Nanobody replacements against a SLAP domain-containing protein

The target is a SLAP domain-containing protein from Bacillaceae.

Target sequence: MQQLQFEASWQKSLSAKDRDLIETIFNETRYSGDFPVVFSSIREAINYKKDLLITVLVHNFSSSPLTFENIRLVYLNGQDVLADYTFTLPALIIPPYTSMPWTLIFPEGSYTAATSPLKGRLEIHD

Starting nanobody, numbered sequentially along the chain: QVKLEESGGGSVQAGGSLRLSCAASGHTSSIPYMGWFRQVPGKEREGVARIRTSDGETWYADSVRDRFTISQDNAKNTVYLQMNSLKLEDTAIYYCTLSQYDGRLRPSLFGVWGQGTQVTVSS

Backbone model:
């Protein structure tokens, strides 16, 4: 059965409202389709440093741990690439059959300022 | 609910050719990436080739580049691996698989595996 977990730093800072939102998205998206790794969107924002913050629920539907080392992630709207950056996330270790939320930080210069609605999706484009 | 079935394996002398097929059934949407991995008993699976189904873009392991060709027939939801100039080290069980994202040949990004088809290359 798929489990929802929070990385330790998330547990310390997570508001009750954000926890409820993430649990709701988890309950809606926790059933495996045909793919071992799936991202489900939670939130997007731009912080005061002008970083693009993409918060997703990362689903590991496989029997092996999932880690992110030197992996290119893109944020897309349709076929338009809005953000593109290569990540190494040593704190994100997702056990088998586990979903974890994470915020991907795209620094200024790695994304195009949005002139259209930000209804994007995160993908791996290694 | 997607089901993958490999065929076309067998025995061949070094320098020969084989063509593997992988038929996908039981899904209602396109599969963005399909690929072939292989496994020698006692070793981890290694990536061989993958194809992006939307436009046919391919990616190959260095050990098979220029000898193997992955291709597709989207009307039949079928992917092929043409293996030419086969070598002894190509002996393995070959698995068809799929992925939602382009992880090239990272095995952790692929799921739904066929049962495998044996390829044996003899001298």

Every structure here, and every gain, loss or tie, is computed rather than measured.

What happens when the binder's CDR3 loop takes L98->Q and S99->L, where L98 rests against target F35 and S99 only grazes it? The variant ranks far lower than the starting parent sequence and has no reliable modelled pose. Putting a polar amide beside an aromatic ring may be costly, though either replacement could be responsible.

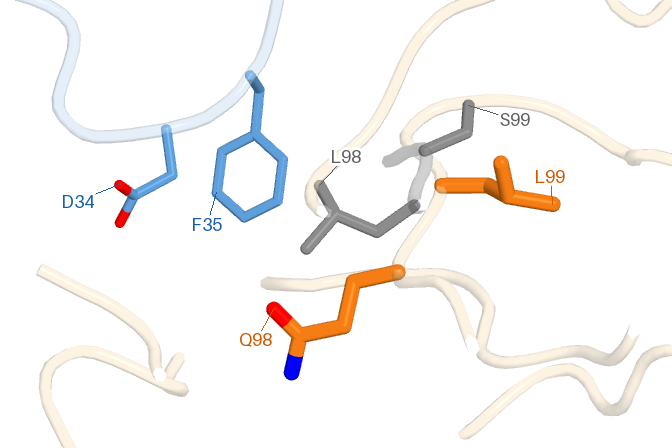
L98->Q and S99->L near target D34 and F35, with old side chains gray, new ones orange and target residues blue. Throughout, dashed lines are the polar contacts of just the one model drawn; the description keeps to bonds found in a majority of the models.

Binder L109 lies against target V37 and I124, so how does L109->I fare? It brings a large predicted loss, with no dependable placement on the target. Isoleucine is similarly hydrophobic, which suggests that side-chain shape matters here.

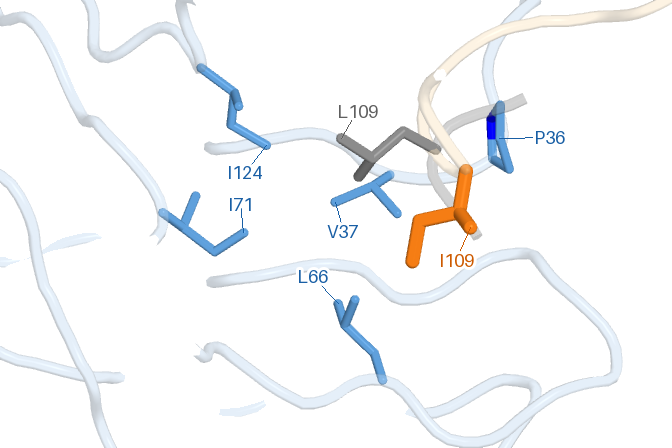
L109->I among target V37, L66, I71 and I124.

What follows from R106->N and F110->Y, given that binder R106 hydrogen-bonds to the backbone of target E69 and N70, touches I71 and forms a salt bridge with D126, while F110 skims target P36? This is a much poorer predicted binder, and its pose is uncertain. Short, neutral asparagine probably cannot reproduce arginine's links, although this round does not separate the replacements.

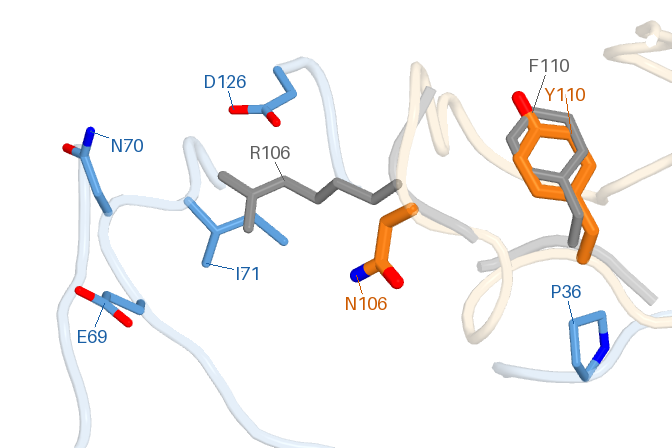
R106->N and F110->Y overlaid on the parent pose, with target P36, E69, N70, I71 and D126.

How does F110->Y, beside target P36, fare with R104->K, where the binder's arginine touches target D126 and hydrogen-bonds to its backbone? The pair ranks higher and enters the parent sequence. Both positions keep their contacts, while T28 and S29 in the binder's CDR1 gain hydrogen bonds to target D34. The benefit may be indirect and cannot be assigned to either replacement. Tolerance of Y110 also points to R106->N as the previous round's problem.

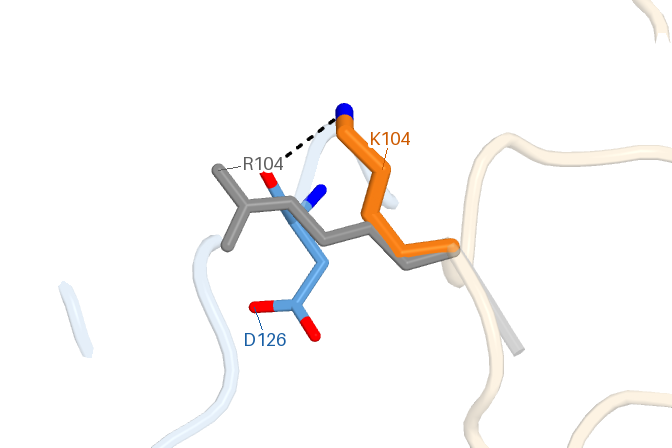
R104->K beside target D126.

What about Y101->K with S108->Y, when binder Y101 contacts target V38, F39, E123 and I124 and hydrogen-bonds to the F39 backbone, and S108 brushes target V37 and L66? The variant is expected to be a weaker binder. Its pose changes: K101 meets target F35 and forms a salt bridge with D34, while Y108 contacts target L66, I71 and I124 and hydrogen-bonds to the T67 backbone. These links apparently do not make up for the lost aromatic packing.

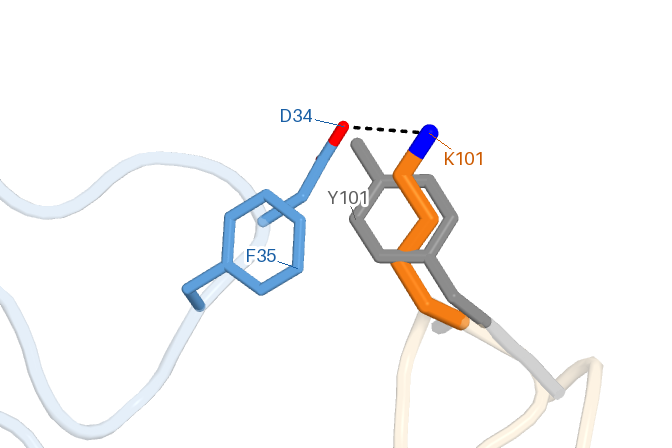
Y101->K near target D34 and F35, with the old binder overlaid on the new pose.

Binder Q100 sits against target F35, so what does Q100->R do? It gives a predicted gain and is carried forward. R100 keeps the F35 contact and also reaches target V38, plausibly because its longer side chain covers more of this nonpolar patch.

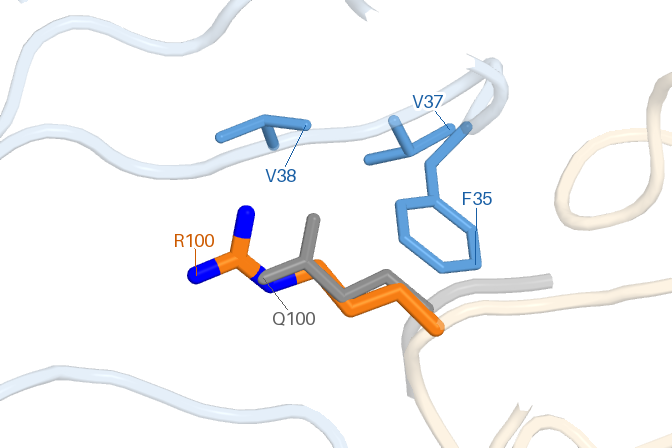
Q100->R with target F35, V37 and V38.

With binder L109 against target V37 and I124, and V112 just reaching target D34, how do L109->V and V112->P fare? Together they are predicted to be helpful, and both join the parent sequence. V109 retains only I124, P112 stays marginal, and binder L98 loses its packing against target F35, so contacts do not explain the gain. Proline may stiffen the loop favorably. Since valine branches like isoleucine, branching alone is unlikely to explain the L109->I loss.

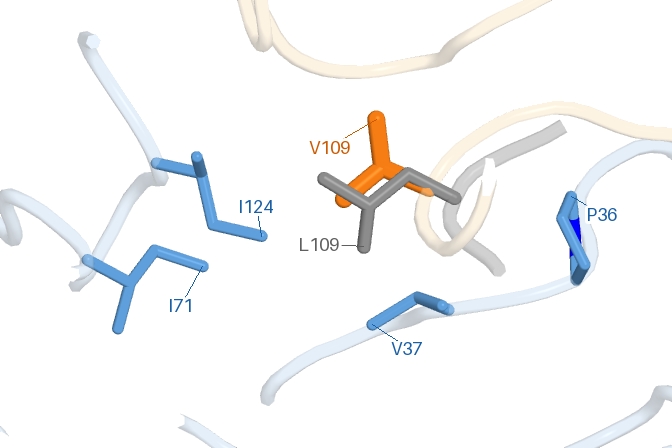
L109->V among target P36, V37, I71 and I124.

What is the effect of R106->H alone, at the binder arginine that links target E69, N70, I71 and D126? The design ranks far lower, and no convincing complex emerges. Histidine is shorter and mostly uncharged, so it probably cannot bridge the backbone and the acidic side chain.

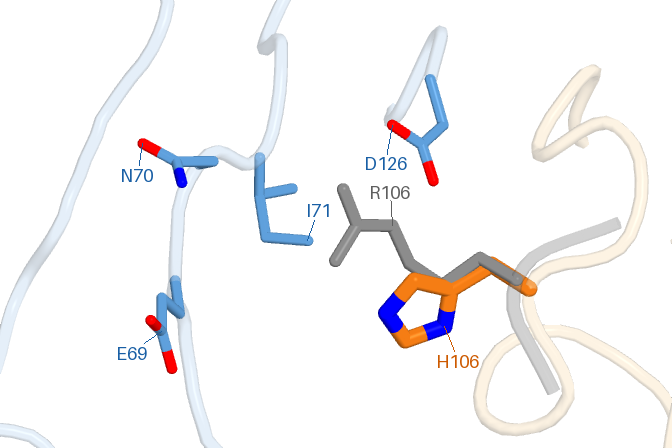
R106->H with target E69, N70, I71 and D126.

Binder G111 lightly touches target D34, F35 and P36, and P112 grazes D34, so what comes of G111->H with P112->I? The predicted loss is large and the pose unresolved. Glycine and proline both have unusual backbone preferences, so replacing either might distort CDR3.

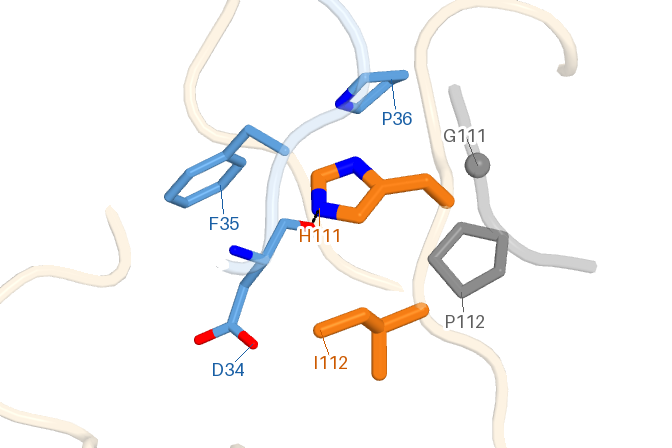
G111->H and P112->I beside target D34, F35 and P36.

How does the binder respond to G103->W, at a glycine skirting target I124 and D126, plus R106->L, at the arginine linking target E69, N70, I71 and D126? It becomes a far poorer predicted binder, without a trustworthy pose. Leucine cannot supply arginine's polar bonds, and bulky tryptophan may add crowding.

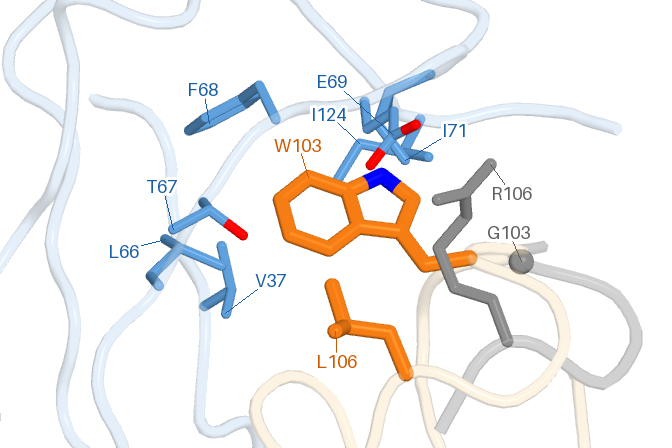
G103->W and R106->L near target V37, L66, E69, I71 and I124.

What does G26->D do in CDR1, where the binder's glycine hardly reaches target D34? It is predicted to be harmless, ranking about level, and the parent sequence stays unchanged. Binder L98 regains its contact with target F35, but D26 remains peripheral, probably too far out for its charge to matter.

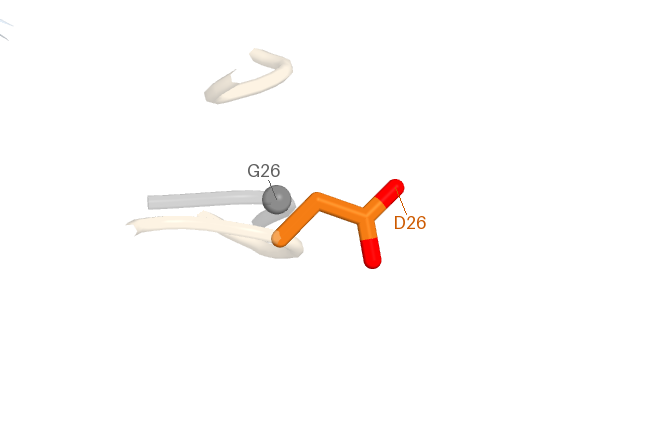
G26->D, with no target residue close enough to draw.

Where do K104->F and P112->L leave the design, given that binder K104 touches target D126 and bonds to its backbone, while P112 skims target D34? It ranks far lower and cannot be placed with confidence. An aromatic ring may suit the acidic neighbor less than lysine or arginine does, or losing proline may alter the loop.

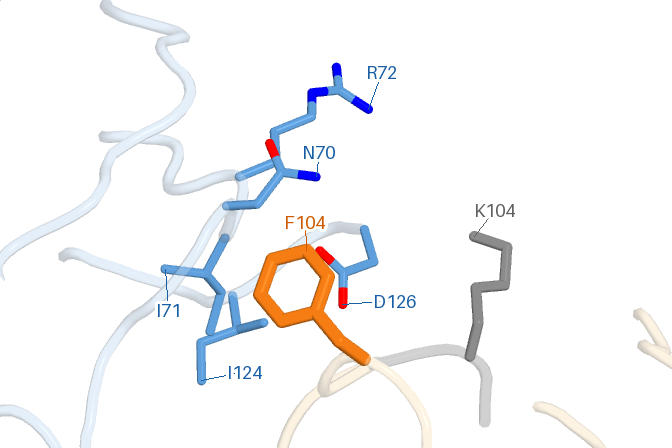
K104->F overlaid on the parent pose, near target N70, R72, I124 and D126.

What if R106->T, at the binder's link to target E69, N70, I71 and D126, accompanies S108->G, at a serine brushing target V37 and L66? A large predicted loss follows, with no settled pose. Threonine's lack of reach and charge is a likely cause, though glycine could also loosen the loop.

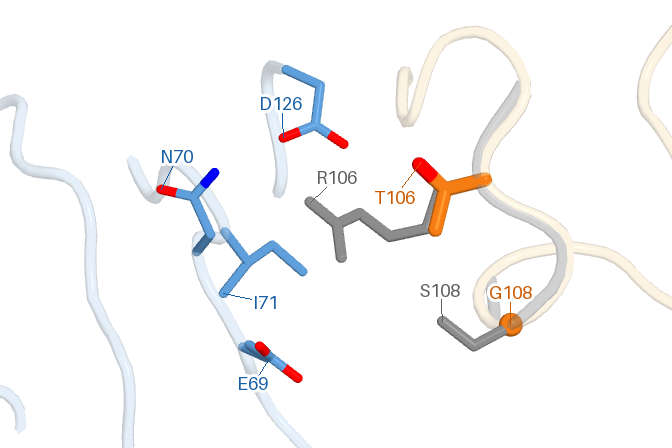
R106->T and S108->G overlaid on the parent pose, with target E69, N70, I71 and D126.

Binder R100 lies across target F35 and V38, so how does R100->L compare? The ranking is essentially unchanged, and the parent sequence keeps arginine. L100 touches the same residues, and binder L98 again meets target F35. This suggests that nonpolar coverage matters more than charge at position 100.

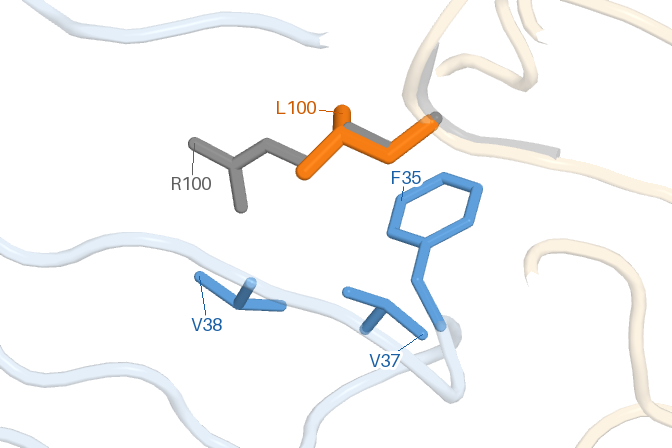
R100->L with target F35, V37 and V38.

What results from R100->V, facing target F35 and V38, together with R106->S, at the arginine engaging target E69, N70, I71 and D126? The variant is expected to be a much weaker binder and lacks a reliable pose. Losing R106 is the likelier cause, given the histidine result, but valine's role is not isolated.

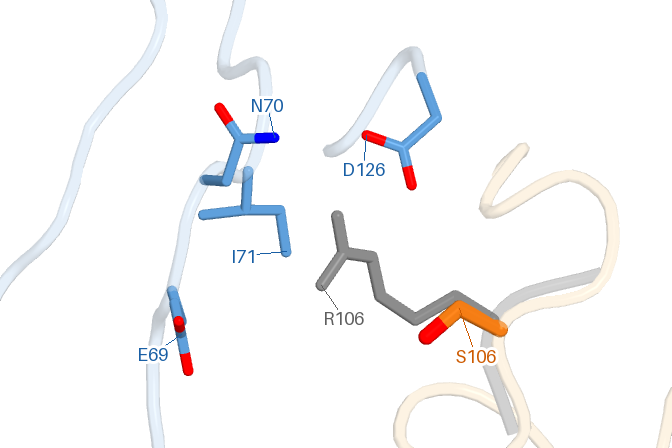
R106->S overlaid on the parent pose, with target E69, N70, I71 and D126.

How do R100->Q and D102->N fare, when binder R100 covers target F35 and V38, and D102 makes backbone-to-backbone hydrogen bonds with target I124 and D126? The pair ranks far lower. Q100 keeps only F35, N102 bonds only to D126, and binder Y101 loses both target V38 and its hydrogen bond to F39. This stretch of loop seems to shift, perhaps through both the reversal of an earlier gain and the loss of aspartate's charge.

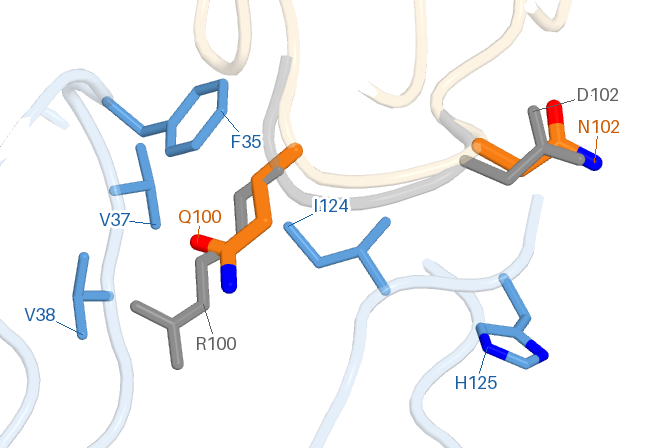
D102->N and R100->Q with target F35, V38, I124 and H125.

The best design carries R104->K, F110->Y, Q100->R, L109->V and V112->P. It ranks far higher than the start, with a confidently predicted interface.

Final sequence: QVKLEESGGGSVQAGGSLRLSCAASGHTSSIPYMGWFRQVPGKEREGVARIRTSDGETWYADSVRDRFTISQDNAKNTVYLQMNSLKLEDTAIYYCTLSRYDGKLRPSVYGPWGQGTQVTVSS

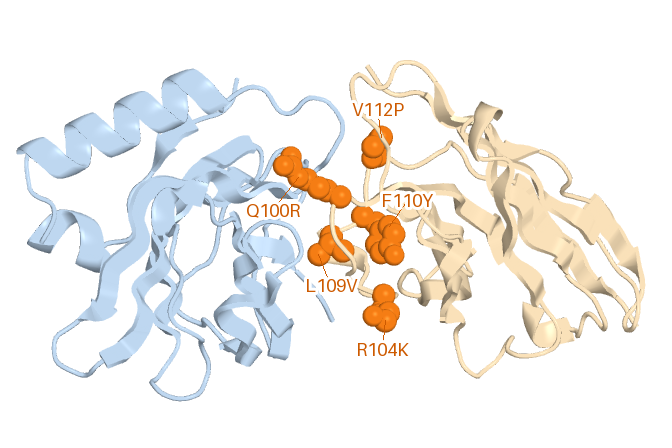
The final complex, with the target pale blue, the binder pale orange and side chains changed from the start as orange spheres.

The predictions favor a binder that leads with CDR3, supported in CDR1 by T28 and S29 bonding to target D34 and by P32 resting on target F35. They favor arginine at binder position 106, spanning target E69, N70, I71 and D126, since every variant without it ranks far lower. They also favor arginine or leucine at 100 over target F35 and V38, tyrosine at 101 against the target's strands, and D102 paired through its backbone with target I124 and D126. A basic side chain appears to suit 104, and valine at 109 does well alongside proline at 112.

Isoleucine at 109 is best avoided. So, on the less certain evidence of paired replacements, are changes to binder L98 and S99 and bulky side chains in place of G103 or G111.